User: The target is the phage ABA sandwich domain-containing protein from Brevibacillus.

Target sequence: MTEQQIIETLATKVMGWEKRDLQELDYWYHDGKVICRRGNWNPLQNKADAWMIVKKLEQEFDAVCLMKEGEEWRFYVGRYDADEYEATAPTAQEAICNVAIKAVEATE

Starting nanobody, numbered sequentially: QVQLQESGGGLVQPGGSLRLSCAASGDVSRIFSMGWYRQSPGKQRELVATITRRGRTRHVYSVKGRFTISRENAKNAWYLQMNSLKPEDTGVYYCHAILLGFDQSWGQGTQVTVSS

Predicted structure:
């Protein structure tokens, strides 16, 4: 997947947002409200954007853990006696996004 | 509360073996994943191996084929079998639990020294 494909998957499949164009401007939308300009959200790069994904996953999973391991980061989510996902990456944002992608791909 | 206590560390020669044990007590039903971590002098703590409630294991590349994580459910105990030990494996080894919710627990550590 390209970086843009990852971001769009995370916005739509994890956050539940939809694309909306209003007055020739591009937005993410949810529940009839503007969330942000589509170019202004990048959880692969921005820590605050990635943390929005963590908060969403906390609603879906029974255990959530982010750990620093030497020069890399590990992120883990799990449901009691069911599925679990984890990834390691050079940044916390990448580890979080990689886990979230694994989780939504498993349900498709 | 979950309490973890490691044991089994010591001094061994290169090529030798050790078996580390981690005993869990308290609310052990909250444990989702157990792991072994190590910290060498002057370095940050790093992952060695993990095992989940369903028994799925993962080992980092540097220890694959040499170390094996396992568990004994009847004793609420986890193990790290360390074979073909190298000086680079020297460090303090910690047992770690990912717990229900957003919680975790660490043991106090056990020293492993690999030296001629």
């Amino acid at each position: 997947m390209t970086e843009q494909q990852i971001i769009e998957t995370l916005a739509t499949k994890v956050m539940g947002w939809e694309k909306r164009d209003l007055q020739e401007l591009d937005y993410w939308y949810h529940d009839g409200k503007v969330i942000c300009r589509r170019g202004n959200w990048n959880p692969l790069q921005n820590k605050a954007d990635a943390w929005m994904i963590v908060k969403k996953l906390e609603q879906e999973f029974d255990a959530v853990c982010l750990m620093k391991e030497g020069e890399e980061w590990r992120f883990y989510v799990g449901r009691y006696d069911a599925d679990e996902y984890e990834a390691t990456a050079p940044t916390a944002q990448e580890a979080i996004c990689n886990v979230a992608i694994k989780a939504v791909e498993a349900t498709e | 509360q979950v309490q973890l206590q490691e044991s089994g560390g010591g001094l061994v020669q290169p090529g030798g073996s050790l078996r580390l044990s981690c005993a869990a007590s308290g609310d052990v039903s909250r444990i989702f994943s157990m792991g072994w971590y190590r910290q060498s002098p002057g370095k940050q703590r790093e992952l060695v191996a993990t095992i989940t409630r369903r028994g799925r294991t993962r080992h980092v590349y540097s220890v694959k084929g040499r170390f094996t994580i396992s568990r004994e459910n009847a004793k609420n105990a986890w193990y790290l079998q360390m074979n073909s030990l190298k000086p680079e494996d020297t460090g303090v080894y910690y047992c770690h639990a990912i717990l229900l919710g957003f919680d975790q627990s660490w043991g106090q550590g056990t020293q492993v020294t690999v030296s001629s």

All structures and effects on binding here are computed estimates, not measurements.

Would the F32I variant hurt the binder's grip on the target?

Advisor: Yes, it is predicted to weaken binding. The binder's F32, in CDR1, rests against the target's D62, A63, G78, R79 and Y80. With isoleucine there is no reliable placement of the binder, so the new contacts are unknown. A short, branched side chain probably cannot cover this patch as a flat ring does.

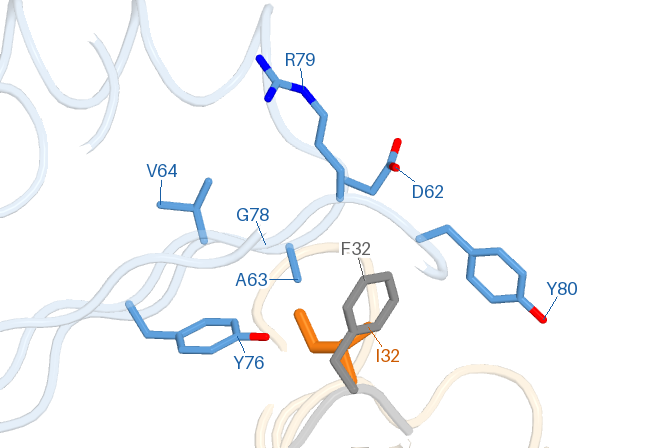
F32I laid onto the earlier pose near target A63, G78, R79 and Y80, with the old side chain gray, the new one orange and target residues blue. These views use one predicted model apiece and draw its polar contacts as dashes; the discussion ignores those that don't recur across predictions.

User: Does R58Q reduce the binder's affinity for the target?

Advisor: No, predicted affinity stays about the same. In CDR2, R58 sits near another positive charge, the target's R74. Glutamine removes that pairing and hydrogen bonds to target E86, while binder H96 picks up target M67. These favorable-looking changes bring no clear gain, so the starting sequence remains the working design.

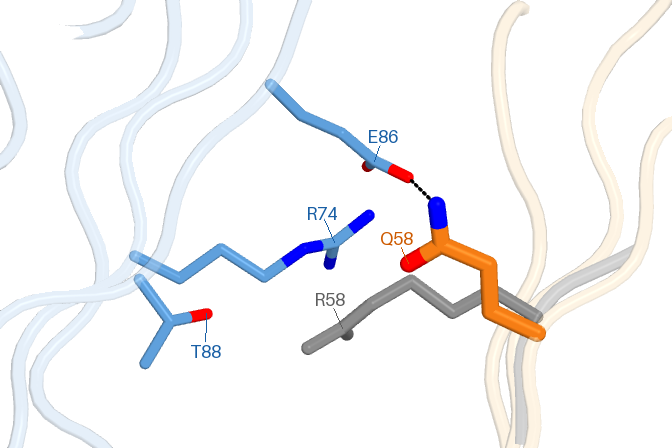
R58Q with target R74, E86 and T88.

User: So if I introduce L99M, does binding go down?

Advisor: No, it is expected to hold steady. Leucine and methionine at this CDR3 position both only graze the target's A63. Elsewhere, binder Q104 gains target C65, while F32, S33 and T52 each give up an interaction. The mutation is not kept.

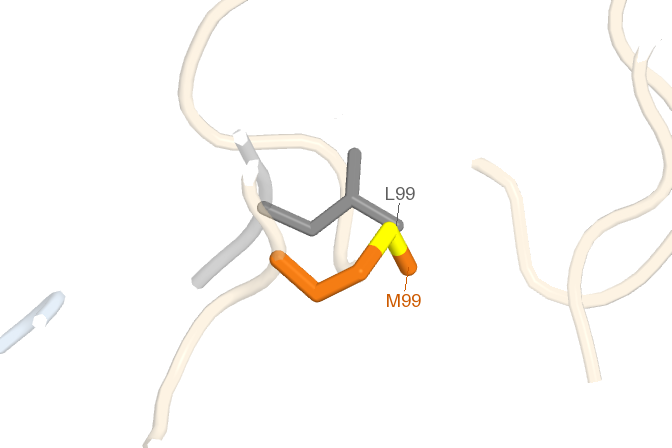
L99M, with no target residue close enough to be drawn.

User: Would I98L hurt the binder's grip?

Advisor: Yes, the modelled grip weakens. I98, in CDR3, nestles against the target's C65, M67 and Y76, a largely hydrophobic strand surface. The leucine variant has no dependable pose. The side chains are equal in size but branch at different points, which suggests that shape matters here.

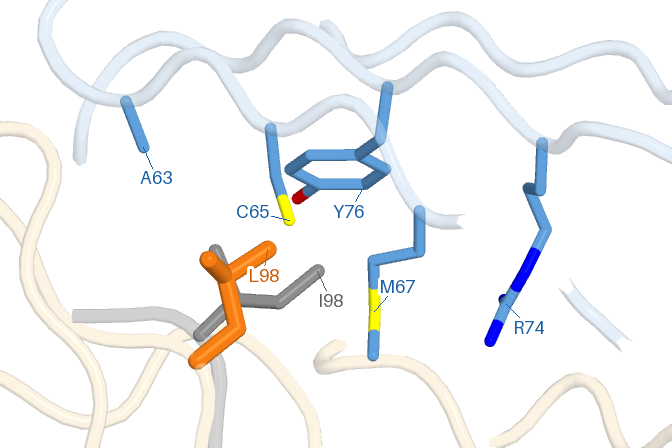
I98L with target C65, M67 and Y76.

User: Does T52N reduce affinity?

Advisor: No, it raises predicted affinity. Threonine in CDR2 leans on the target's E84 and hydrogen bonds to it, and asparagine keeps the hydrogen bond. The gains lie elsewhere: binder H96 meets target M67, and F102 and Q104 meet C65. The binder's R58 also moves away from target R74, although S33 and R54 lose packing against Y76 and A82. The benefit may come from a small shift in how the nanobody sits. T52N joins the working design.

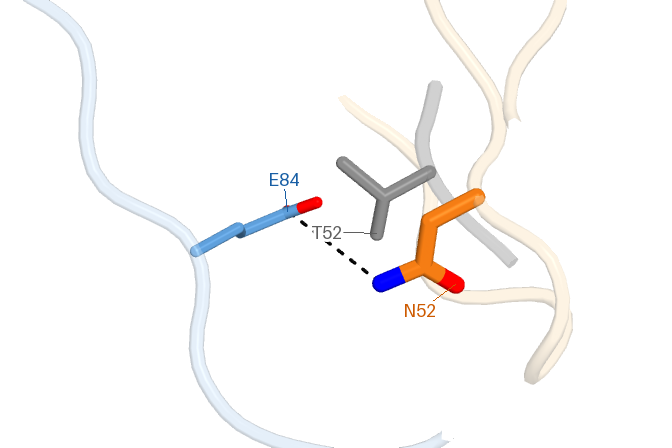
T52N with target E84.

User: If I now introduce F32L, does binding go down?

Advisor: Yes, it is predicted to drop sharply. In the working design, F32 spans the target's A63, Y76, G78, R79 and Y80. Leucine, like isoleucine, leaves the binding pose uncertain. Being hydrophobic is apparently not enough at this position.

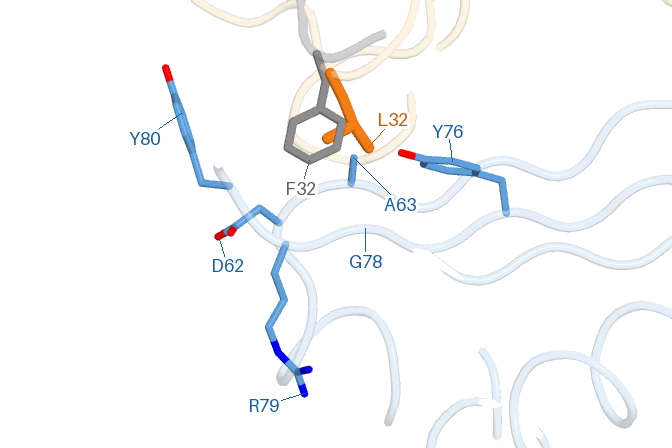
F32L laid onto the earlier pose near target A63, Y76, G78, R79 and Y80.

User: Would the I98Q variant hurt the grip?

Advisor: Yes, it should weaken it greatly, according to the prediction. I98 now lies against the target's C65 and Y76, and the glutamine variant yields no trustworthy pose. Burying a polar amide on that surface would probably cost its hydrogen bonds to water, besides losing isoleucine's fit.

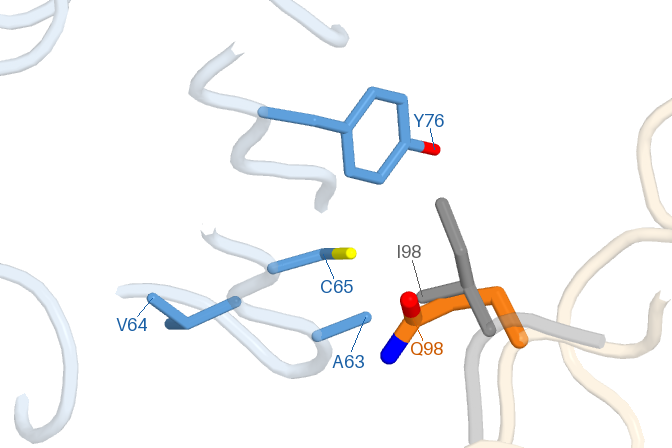
I98Q with target A63, V64, C65 and Y76.

User: Does R53L reduce affinity?

Advisor: Yes, it reduces computed affinity. R53, in CDR2, lies along the target's Y80 and hydrogen bonds to it. In the starting design it also pairs with the acidic D81. Leucine can offer neither polar interaction, which may be why this variant has no convincing pose.

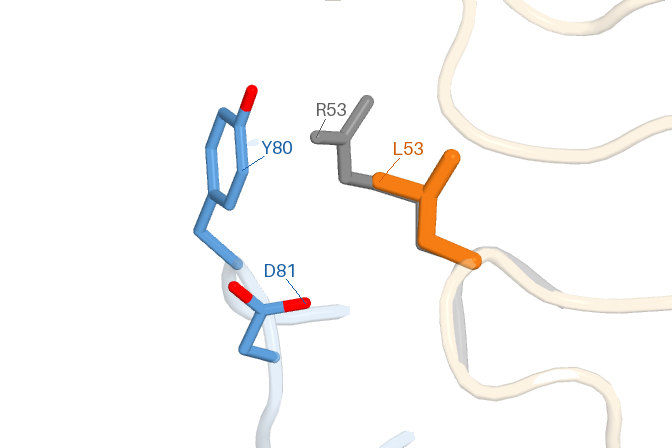
R53L laid onto the earlier pose beside target Y80 and D81.

User: So if I introduce S33R, does binding go down?

Advisor: No, predicted binding goes up by a large margin. The small CDR1 serine hardly reaches the target's Y76. Arginine stretches along that ring and forms a salt bridge with target E86. Its length and positive tip both seem to suit a spot where an aromatic residue neighbors an acidic one. The working design now carries S33R and T52N.

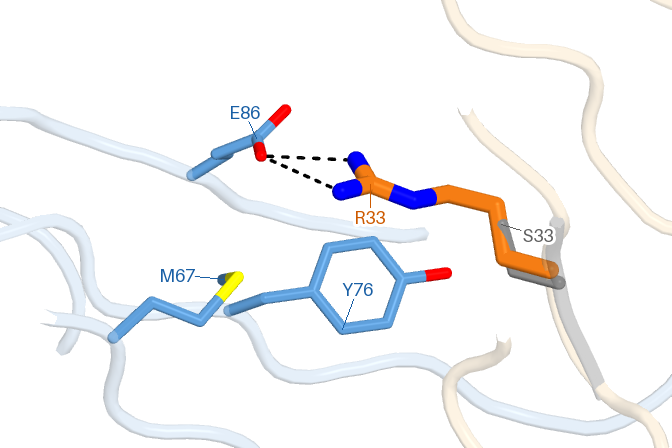
S33R with target M67, Y76 and E86.

User: Would F102G hurt the binder's grip?

Advisor: Yes, a weaker grip is predicted. F102, in CDR3, sits between the target's helix residues W51, V54 and E58 and strand residues V64 and C65. Glycine only brushes A63, V64 and C65, presumably leaving this hydrophobic hollow empty. Binder G101 also loses its backbone hydrogen bond to V64, and H96 loses M67, though F32 gains D62.

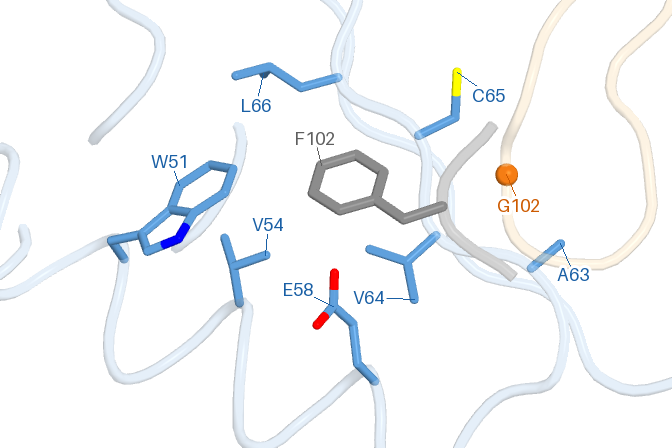
F102G with target W51, V54, E58, V64 and C65.

User: Does F102Q reduce affinity?

Advisor: Yes, the prediction is that it does. Glutamine touches the target's E58 and hydrogen bonds to it, but gives up the ring's contacts with W51, V54, V64 and C65. A polar bond at the rim seems poor compensation for the lost hydrophobic packing.

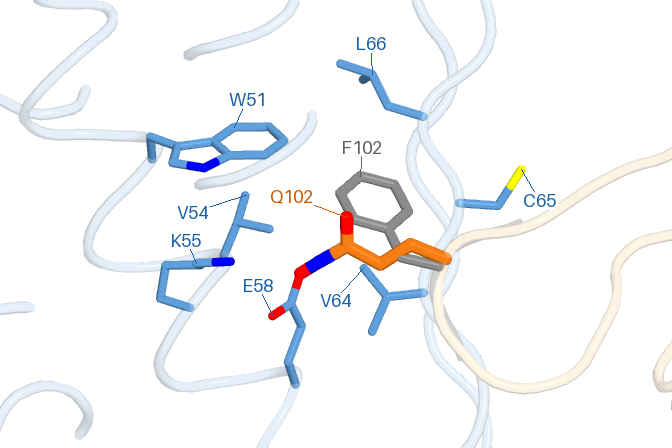
F102Q with target W51, V54, E58, V64 and C65.

User: And if I introduce L100I, does binding go down?

Advisor: No, modelled binding holds steady. L100, in CDR3, touches the target's D62 and Y80. Isoleucine keeps Y80 and lets go of D62, while binder F102 adds target L66. This position appears to accept either branching pattern, and the working design keeps leucine.

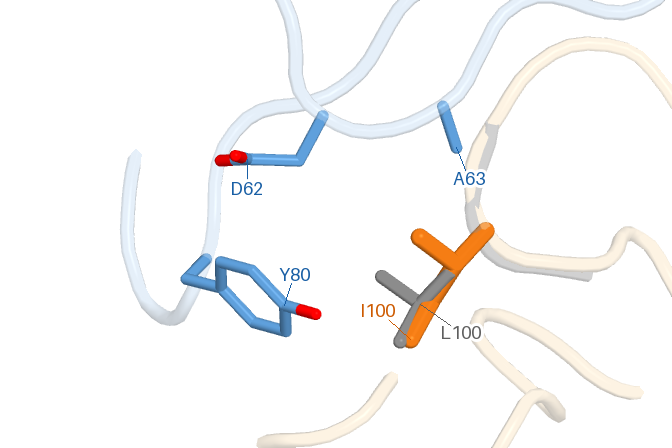
L100I with target D62, A63 and Y80.

User: Would the F102L variant hurt the grip?

Advisor: No, predicted binding is about level. Leucine retains phenylalanine's contacts with the target's W51, V54, E58 and V64, missing only C65. The hollow therefore seems to need nonpolar bulk, which does not have to be aromatic. With no gain, F102 stays.

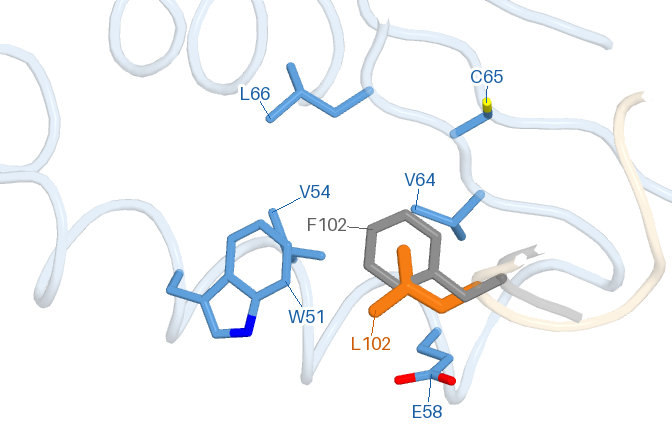
F102L with target W51, V54, E58, V64 and C65.

User: Does L99F reduce affinity?

Advisor: Yes, it lowers the expected affinity. Like leucine, phenylalanine only skims the target's A63. Binder L100 loses target D62, and framework L47 gains R74. These contacts do not clearly explain the decline, though the bulky ring might disturb the shape of CDR3.

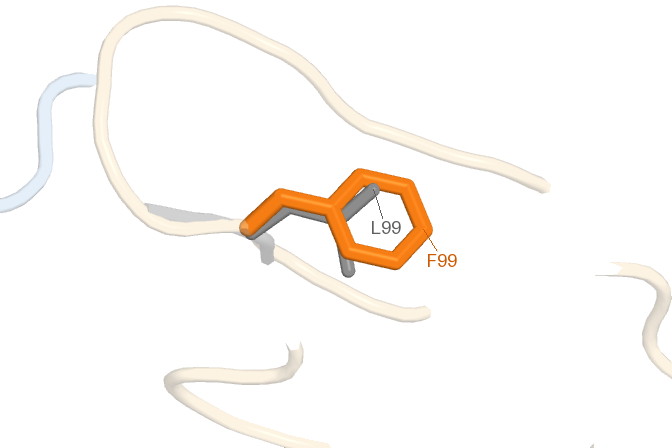
L99F, with no target residue near enough to be shown.

User: So if I introduce R33E, does binding go down?

Advisor: Yes, predicted binding falls steeply. Glutamate forms a salt bridge with the target's R74, but forfeits arginine's bridge to E86 and its packing against Y76. Binder F102 loses target W51, V54 and C65, and R58 again approaches the like-charged R74. New contacts from binder F32 to D62 and from the R45 backbone to G70 do not make up for this. The reversed charge seems to pull the binder into a poorer position.

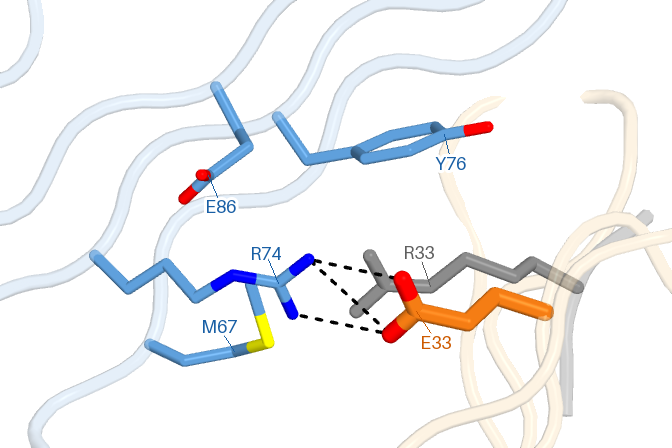
R33E with target R74, Y76 and E86.

User: Would I98M hurt the binder's grip?

Advisor: Yes, it is computed to weaken it severely. Methionine touches the target's C65 and Y76 just as isoleucine does, and binder Y37 even gains M67, so the contacts do not account for the loss. Given the leucine and glutamine variants too, the likeliest reading is that this site favors isoleucine's compact shape, branched next to the backbone.

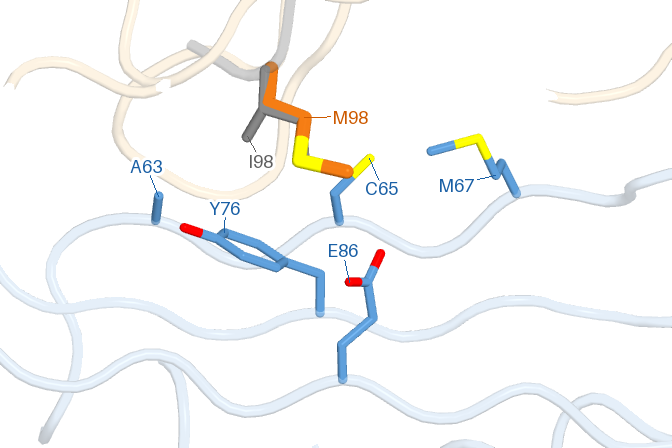
I98M with target C65, M67 and Y76.

User: Does G101S reduce affinity?

Advisor: Yes, predicted affinity is much lower. The backbone of G101, in CDR3, hydrogen bonds to the backbone of the target's D62 and V64, along a strand. Serine keeps the bond to D62 but loses the one to V64. Glycine's flexibility and lack of a side chain probably let the loop lie close enough to make both.

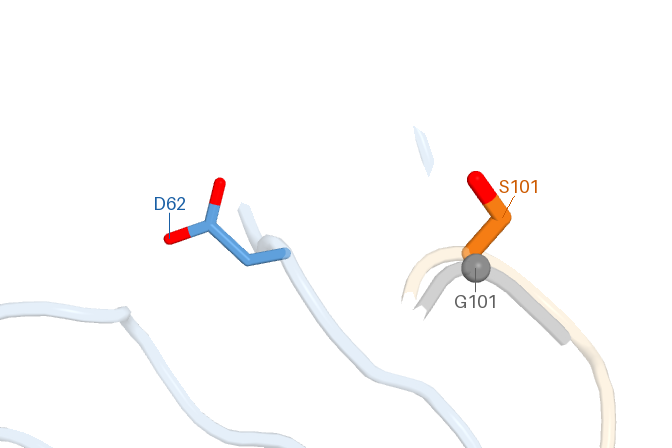
G101S with target D62.

User: If I introduce F32Y, does binding go down?

Advisor: No, it goes up in the prediction. Tyrosine keeps the ring against the target's A63, Y76, G78 and R79, trades contact with Y80 for D81, and adds hydrogen bonds to the backbone of R79 and D81. Its hydroxyl probably supplies the extra hold. Nearby, binder R53 shifts its packing from Y80 to D81 and R54 bonds to the Y80 backbone, while F102 gains L66. F32Y enters the working design.

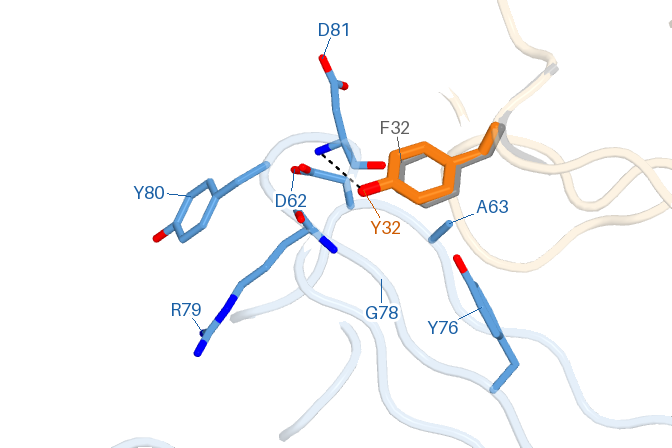
F32Y with target A63, Y76, G78, R79, Y80 and D81.

User: Would the F102Y variant hurt the grip?

Advisor: Yes, modelled binding becomes far weaker. Phenylalanine contacts the target's W51, V54, E58, V64, C65 and L66, whereas tyrosine holds only W51 and V64. Binder R54 also loses A82 and its bond to the Y80 backbone. The hydroxyl that finds backbone partners at position 32 probably has neither room nor a partner in this hollow.

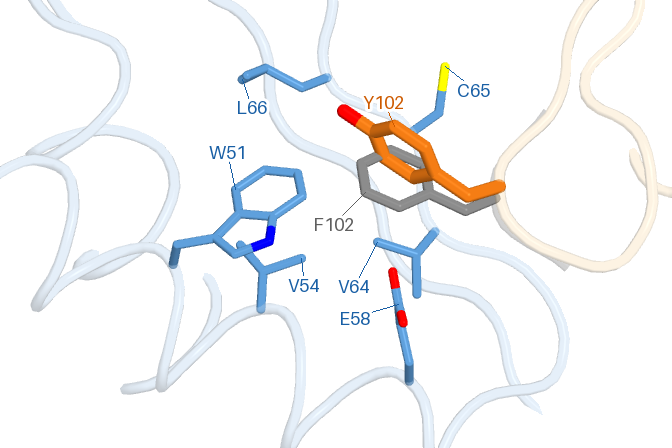
F102Y with target W51, V54, E58, V64, C65 and L66.

User: Which design is best overall, and what does this target want from a binder?

Advisor: The best carries F32Y, S33R and T52N. It is predicted to bind far better than the starting nanobody, with a confidently modelled interface.

Final sequence: QVQLQESGGGLVQPGGSLRLSCAASGDVSRIYRMGWYRQSPGKQRELVATINRRGRTRHVYSVKGRFTISRENAKNAWYLQMNSLKPEDTGVYYCHAILLGFDQSWGQGTQVTVSS

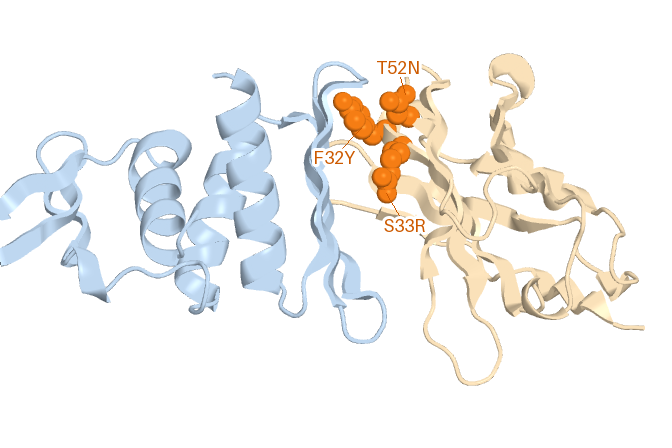
The final complex, with the target pale blue, the binder pale orange and the side chains that differ from the start as orange spheres.

In CDR1, the predictions favor an aromatic ring at 32, preferably tyrosine, which bonds to the backbone of the target's R79 and D81. At 33 they favor arginine, lying along target Y76 and pairing with E86. In CDR2, they favor asparagine at 52, bonded to target E84, and arginine at 53, beside Y80 and D81.

In CDR3, they favor isoleucine at 98 against target C65 and Y76, glycine at 101 for backbone pairing with D62 and V64, and phenylalanine or leucine at 102 in the hollow lined by W51, V54 and V64. Positions 58, 99 and 100 tolerate glutamine, methionine and isoleucine respectively, without gain.

The predictions argue against branched aliphatic residues at 32, a negative charge at 33, leucine at 53 and a bulky ring at 99. They also disfavor replacing I98 or G101, even with similar residues, and leaving the hollow at 102 empty or putting a polar group into it.